User: A methionine sits midway along a helix of this target, a DUF2383 domain-containing protein from Arenibacter, with charged and hydrophobic neighbours around it. How does my minibinder meet that surface?

Target: MSARWLIAATYVSPTKANEMIHSNMENKSGPEIANRLYQVIQKNKASEEAYSKAANKVISANLKSHFQEIYTKRKRFDQTLTKEVSRIFPEPLPVAWKDNHIDLWIDIESIIRSSDDVTILNACLQGDRLAVREYNELLEKYSLPFEVYHAIRKHKMFIEVDLQKMSNRKVYNS

Starting binder: MESIYERLMRELMEKYGLSEEDQREFREDFRDLGDSVSPEDFRRFFREWRELKREEREYDRRRR

Structure prediction before any mutation:
């Protein structure tokens, strides 16, 4: 994984982040931002559940322990993001965008049925790579309130840490 | 015997004078990462983590 996109080289200082948030919020993106954030929350919940199911299915003790740790961290981040979004956007829009988490569920369900530890691990890696890409797009496209912006950047960093551990460690011992 | 990454972790924590709470969080959050990345990439993750912590503290101070 290249250091360029792992490093906060595109880091926006708190002052610059405030300026960007203020400018884009004036462009009347609030309902669109709220809808997008609730879509992210739905995808994050699906990812959390996928890691729980993967942890229960894999045979390798190292993988099981690793997936359980990821599940615990993702649950904590999901709770934090949901709390901040709900506080800032107190009237959540209807949940009409369930399609974005179906791909992950379809992938994880298929992997569980195939029962191969390596296959399950690779699907989780792909899910997390897609999540990082989606976070990058979200951070680039919208001016987010600081609390949400910071939570997403923090979550993205830890997903990237998990990706590095899974890609390069001997978690495949089975 | 101390691995290269265990020494790197200790060096970074001492160099930046992390609080006891920050040291605990960093050790927990970055457990085993050193086995998976180069020292250069590890330092980059540490810098990102540290910047996020600084932003959080600055924002909390301004709100209070």
């Amino acid at each position: 994984m290249s250091a360029r996109w792992l490093i906060a080289a595109t880091y926006v200082s708190p002052t610059k982040a405030n300026e960007m948030i203020h400018s884009n919020m004036e462009n009347k993106s609030g309902p669109e931002i709220a809808n997008r954030l609730y879509q992210v929350i739905q995808k994050n919940k699906a990812s959390e559940e996928a890691y729980s199911k993967a942890a229960n299915k894999v045979i390798s003790a190292n993988l099981k322990s690793h997936f359980q740790e990821i599940y615990t961290k993702r649950k904590r981040f999901d709770q934090t993001l949901t709390k901040e979004v709900s506080r800032i956007f107190p009237e959540p829009l209807p949940v009409a965008w369930k399609d974005n988490h179906i791909d992950l569920w379809i992938d994880i369900e298929s992997i569980i049925r195939s029962s191969d530890d390596v296959t399950i691990l690779n699907a989780c890696l792909q899910g997390d790579r897609l999540a990082v890409r989606e976070y990058n797009e979200l951070l680039e496209k919208y001016s987010l309130p600081f609390e949400v912006y910071h939570a997403i950047r923090k979550h993205k960093m830890f997903i990237e840490v998990d990706l590095q551990k899974m890609s390069n460690r001997k978690v495949y011992n089975s | 015997m101390e691995s290269i990454y265990e020494r790197l972790m200790r060096e970074l924590m001492e160099k930046y004078g992390l609080s006891e709470e920050d040291q605990r969080e960093f050790r927990e959050d970055f457990r085993d990462l050193g086995d998976s990345v180069s020292p250069e990439d590890f330092r980059r993750f540490f810098r990102e983590w540290r910047e996020l912590k600084r932003e959080e503290r600055e924002y909390d101070r301004r709100r209070r």

Model: That methionine is target M157, covered by E48, W49 and L52 of the binder's third helix. The binder's second helix rests against target F158, and the loop between them reaches target V161, K165 and N168. All structures here are predicted, and each effect comes from comparing computed interfaces, with nothing measured.

User: What does L33->M + E48->D + E55->D do?

Model: The modelled interaction gets weaker. In the binder's loop, M33 keeps target V161 but loses K165. On the third helix, D48 stays near the like charge of target E160, while D55 retains the salt bridge to target R153 but leaves Y11. The lost packing may matter, though the binder also shifts.

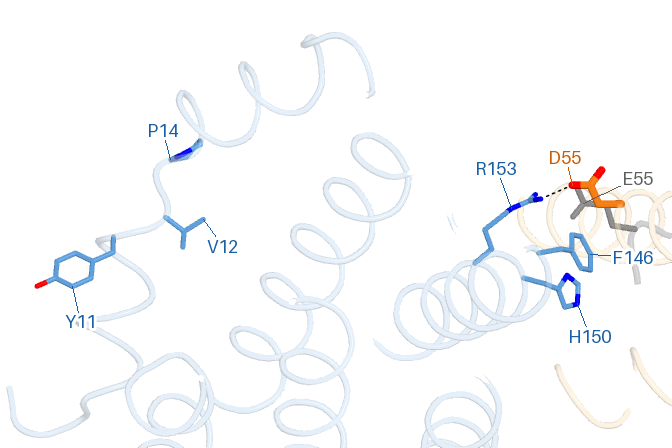
Binder E55->D near target Y11 and R153, with the old side chain gray, the new one orange and target residues blue. These views use one predicted model apiece and draw its polar contacts as dashes; the text follows the consensus of the predictions, so the two can differ.

User: And R31->Q + L33->P + F45->L?

Model: This candidate is predicted to bind far more weakly. Loop position 31 gives up its salt bridge to target E69 and its backbone hydrogen bond with K165, which binder P33 only grazes. On the third helix, F45 lies across target E160, V161 and Q164, whereas leucine reaches just V161. The pose moves, and no single mutation can be blamed.

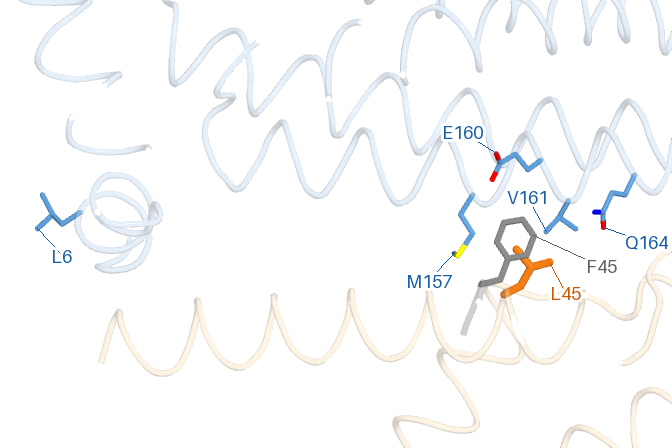
Binder F45->L beside target E160, V161 and Q164.

User: How about E48->Q + Y59->H?

Model: The modelled interaction is about the same, so the start remains the running best. Binder Q48 still touches target M157 and removes the like charge near E160. Further along the helix, H59 reproduces tyrosine's contacts with target F146 and E147, hydrogen bond included, which suggests either ring can serve.

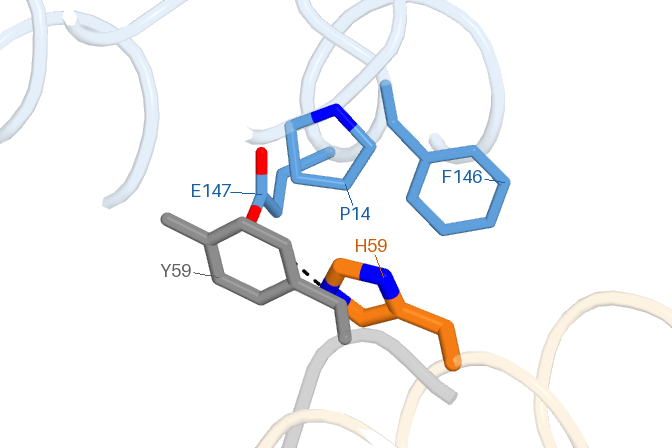
Binder Y59->H with target P14, F146 and E147.

User: What happens with S36->Q + V37->S + F45->Y?

Model: Predicted binding weakens. Binder Q36 preserves serine's contacts, but the small, polar S37 hardly reaches target Q164, and binder Y45 loses that residue too. Poorer coverage of Q164 may contribute in this combination.

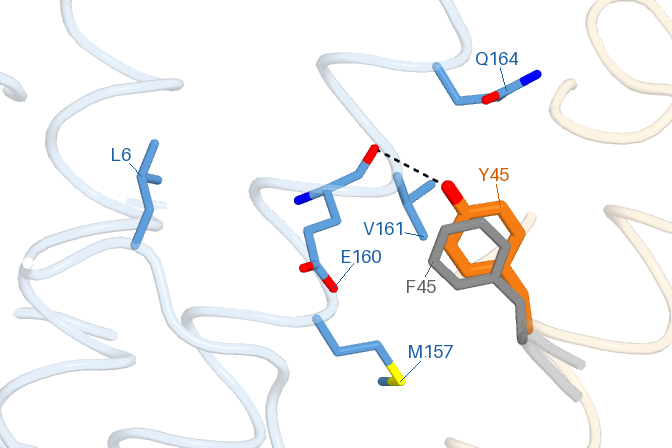
Binder F45->Y facing target E160, V161 and Q164.

User: What about D32->W + L33->V + E56->T?

Model: It weakens the modelled interaction. Binder D32 only brushes target K165, while tryptophan spreads over H66, E69 and K165 in a shifted pose. Binder V33 loses target K165, and T56 trades packing against target H150 for a hydrogen bond. These mixed changes offer no clear explanation.

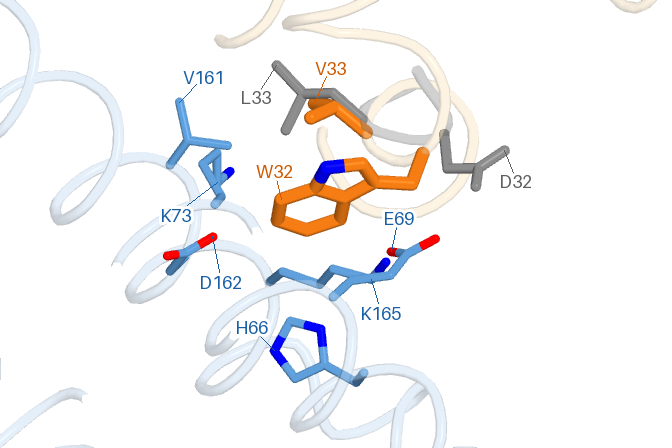
Binder D32->W + L33->V near target H66, E69, V161 and K165, with the old binder overlaid on the new pose.

User: And D29->Y + L33->M + E58->M?

Model: The computed interaction is weaker. On the binder's second helix, Y29 meets target F158 as aspartate does, and M33 keeps both target V161 and K165 this time. Binder position 58 loses only a glancing touch with target P14, so the contacts say little about why.

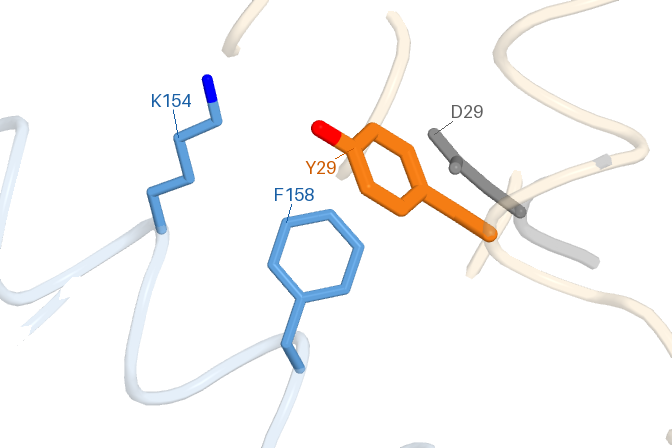
Binder D29->Y by target K154 and F158, with the old binder superposed on the new pose.

User: What comes of L33->I + S36->M?

Model: Predicted binding is essentially unchanged. Binder I33 loses target K165, while M36 adds packing against target N168 and V171 and keeps the backbone hydrogen bond. These loop changes may cancel, or each may matter little. The start is still the running best.

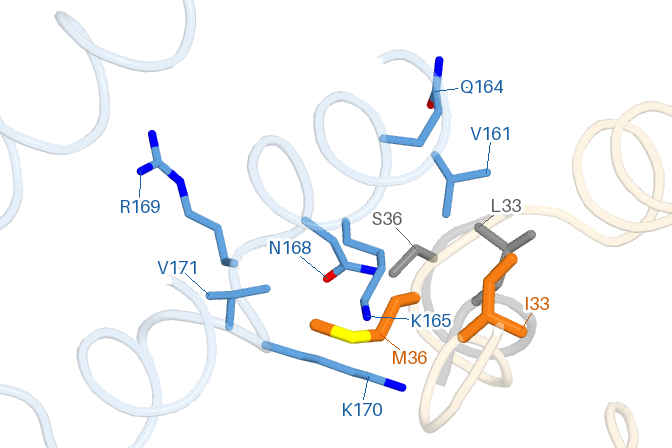
Binder L33->I + S36->M among target V161, K165, N168 and V171.

User: How does D41->Q + R50->Y fare?

Model: The modelled interaction gets stronger, and both mutations enter the running best. On the third helix, D41 has no lasting target contact, but the longer, neutral glutamine lies against target Q164 and hydrogen bonds to N168. The binder shifts, and its R31 loses the salt bridge to target E69. Q41 is the visible gain, yet an indirect effect from position 50, off the interface before and after, cannot be excluded.

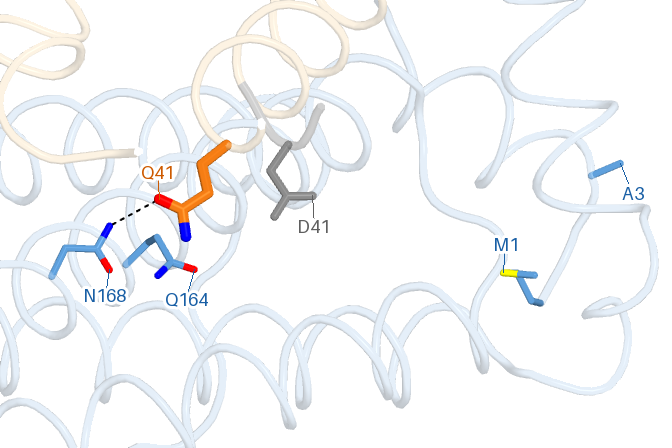
Binder D41->Q with target Q164 and N168.

User: On that background, what does E55->M + E56->Q + Y59->H do?

Model: It strengthens the modelled interaction, making this candidate the running best. Binder M55 exchanges the salt bridge with target R153 for contact with the rings of F146 and Y149. Binder Q56 adds target F146 to H150, and H59 touches target P14 and F146 while still hydrogen bonding to E147. This aromatic patch plausibly prefers uncharged partners, though the mutations are not separated.

As the pose adjusts, binder E48 takes over the bridge to target R153, and binder R31 and L33 regain contacts with target K165 and V161, respectively. Binder F30 leaves V161, and Q41 loses its new contacts.

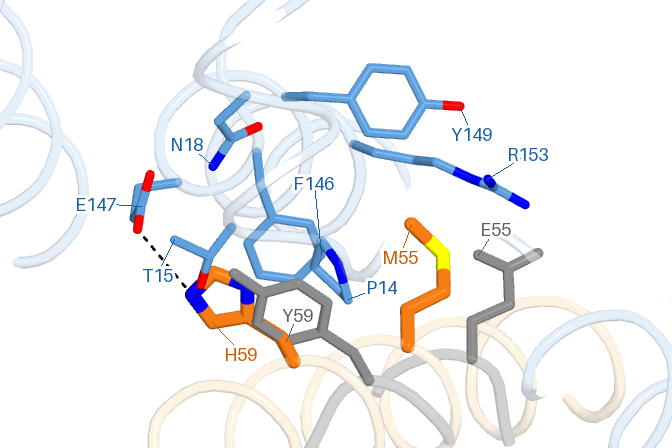
Binder E55->M + Y59->H around target P14, F146, E147 and Y149.

User: What about F45->L + E51->R + L52->Y?

Model: The modelled interaction is far weaker, and the binder cannot be placed reliably. In the running best, L52 nestles among target H150, R153, K154 and M157, F45 covers the area around target V161, and E51 skims target R153. Tyrosine might be too bulky for leucine's niche, but there are no trustworthy new contacts to confirm that.

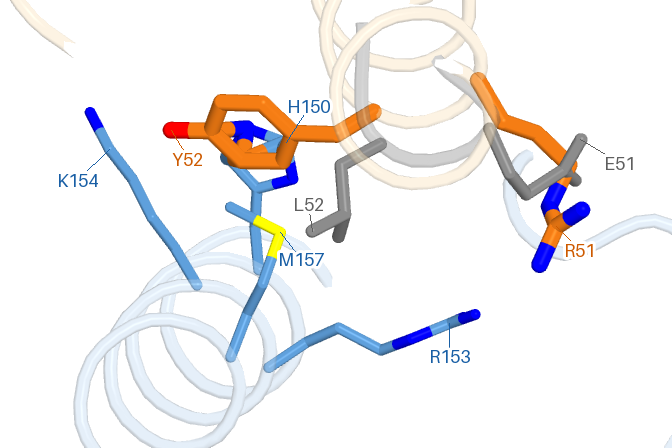
Binder E51->R + L52->Y with target H150, R153, K154 and M157.

User: And S36->D + R64->I?

Model: Predicted binding holds level, so neither is kept. Binder D36 adds salt bridges to target K165 and R169, while position 64 stays clear of the target. Binder Q41 and R44 pick up contacts as R31 and V37 lose some. The new charge pairs bring no evident net benefit, perhaps because water competes for them.

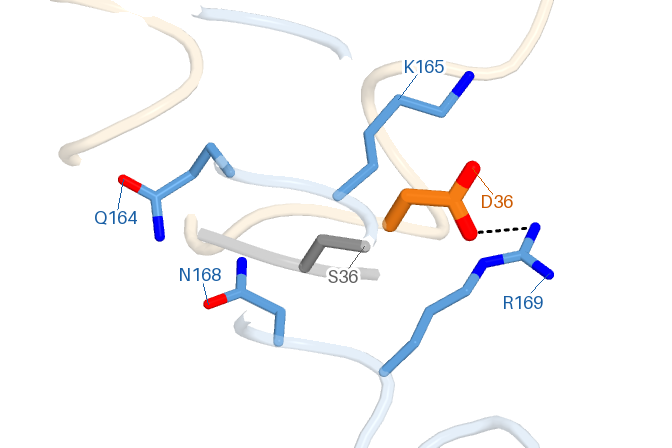
Binder S36->D near target K165, N168 and R169.

User: What if it is S36->D + V37->L?

Model: Again the modelled interaction hardly changes, and the running best stands. The same salt bridges form, and the larger L37 reaches target K165 as well as Q164. The shifted binder gains a bridge from D29 to target K154, but E48 parts from target R153 and L52 from target M157, so gains and losses may balance.

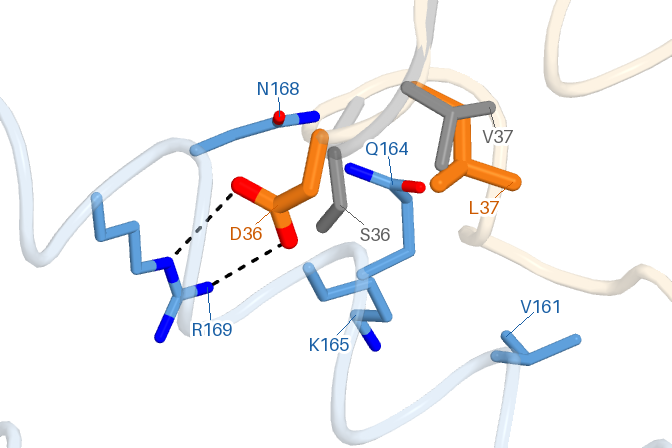
Binder S36->D + V37->L beside target Q164, K165 and R169, with the old binder overlaid on the new pose.

User: How about L33->Q + F45->M + R54->W?

Model: Expected binding is much weaker. Binder Q33 keeps leucine's partners but brings a polar amide to hydrophobic target V161. Binder M45 loses target E160 and Q164, and position 54 still makes no stable contact. Either of the first two mutations could contribute, as could the altered pose.

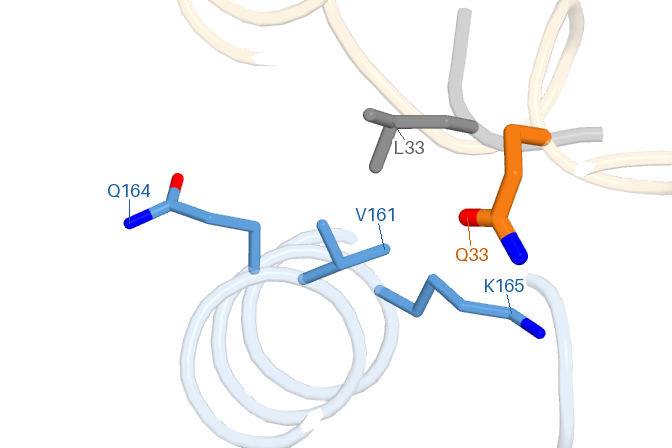
Binder L33->Q by target V161, Q164 and K165.

User: What does R31->K + F45->A + L52->I give?

Model: About the same modelled interaction, so it is not carried forward. Binder K31 loses the bridge to target E69, A45 scarcely reaches target M157 and V161, and I52 keeps leucine's packing without the backbone hydrogen bond. The binder resettles, engaging its F30 and Q41 while releasing L33 and V37. That may compensate for the missing ring, which is evidently dispensable in this combination.

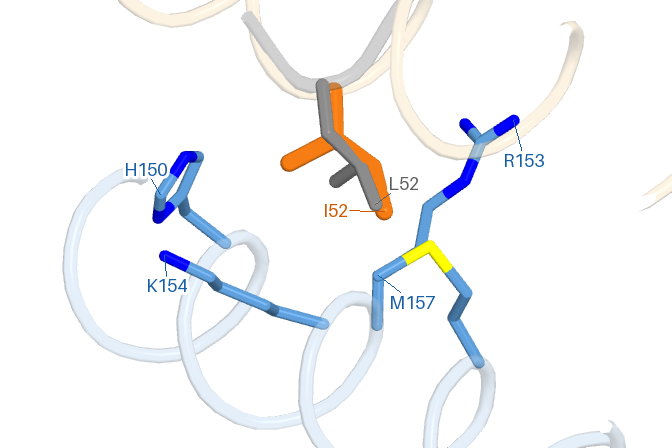
Binder L52->I amid target H150, R153, K154 and M157.

User: And E48->Y + R54->L + R62->W?

Model: The modelled interaction gets weaker. Binder Y48 still touches target M157 but replaces the salt bridge to R153 with hydrogen bonds and packing. Binder L54 stays off the target, and W62 loses a faint contact with target Y11. Losing the charge pair may cost something here, although binder E51 now bridges to R153 instead.

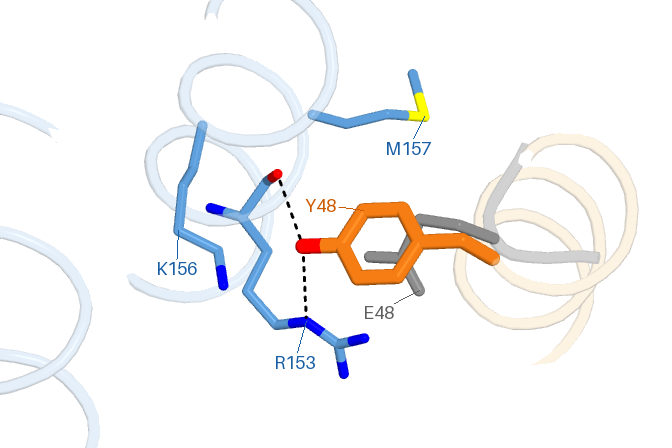
Binder E48->Y with target R153, K156 and M157.

User: What about R31->A + L33->V?

Model: Predicted binding is comparable, and the running best stays. Binder A31 gives up target E69 and K165, and V33 holds only target V161. In the shifted pose, binder D29 bridges to target K154 and D32 makes a backbone hydrogen bond with target K165, possibly making up the difference.

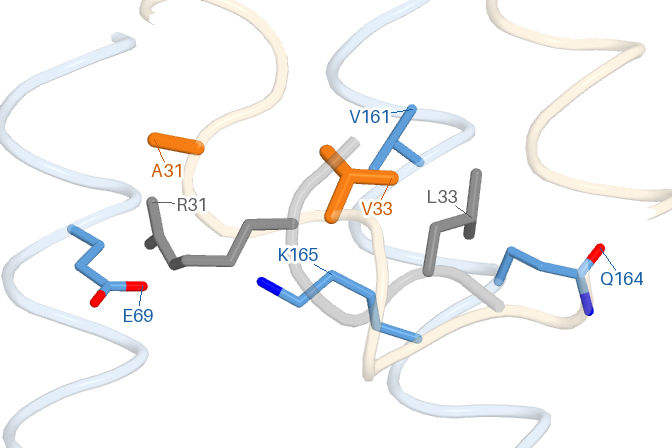
Binder R31->A + L33->V near target E69, V161 and K165, with the old binder superposed on the new pose.

User: Which design is best overall?

Model: The one carrying D41->Q + R50->Y + E55->M + E56->Q + Y59->H. Its interface is confidently predicted, and its modelled interaction is far stronger than the start's.

Final binder: MESIYERLMRELMEKYGLSEEDQREFREDFRDLGDSVSPEQFRRFFREWYELKRMQREHDRRRR

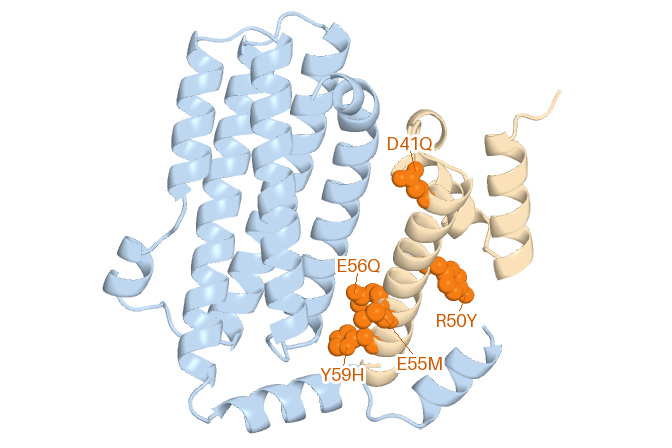
The whole final complex, with the target pale blue, the binder pale orange and side chains that differ from the start as orange spheres.

User: So what does this target want from a binder?

Model: The predictions favor a helix with hydrophobic W49 and L52 over target M157, an acidic E48 beside target R153, and uncharged M55, Q56 and H59 around target F146. Those last three are supported as a group, as are Q41 and Y50. Near target V161, they favor an aliphatic residue at binder position 33, with phenylalanine the safest choice at 45.

Candidates with leucine, methionine or tyrosine at 45 all have weaker predicted binding, though each carries other mutations and alanine is tolerated in one combination. With similar caution, avoid proline or glutamine at 33 and tyrosine at 48 or 52. Binder R31 appears replaceable, and extra salt bridges from position 36 bring no predicted gain.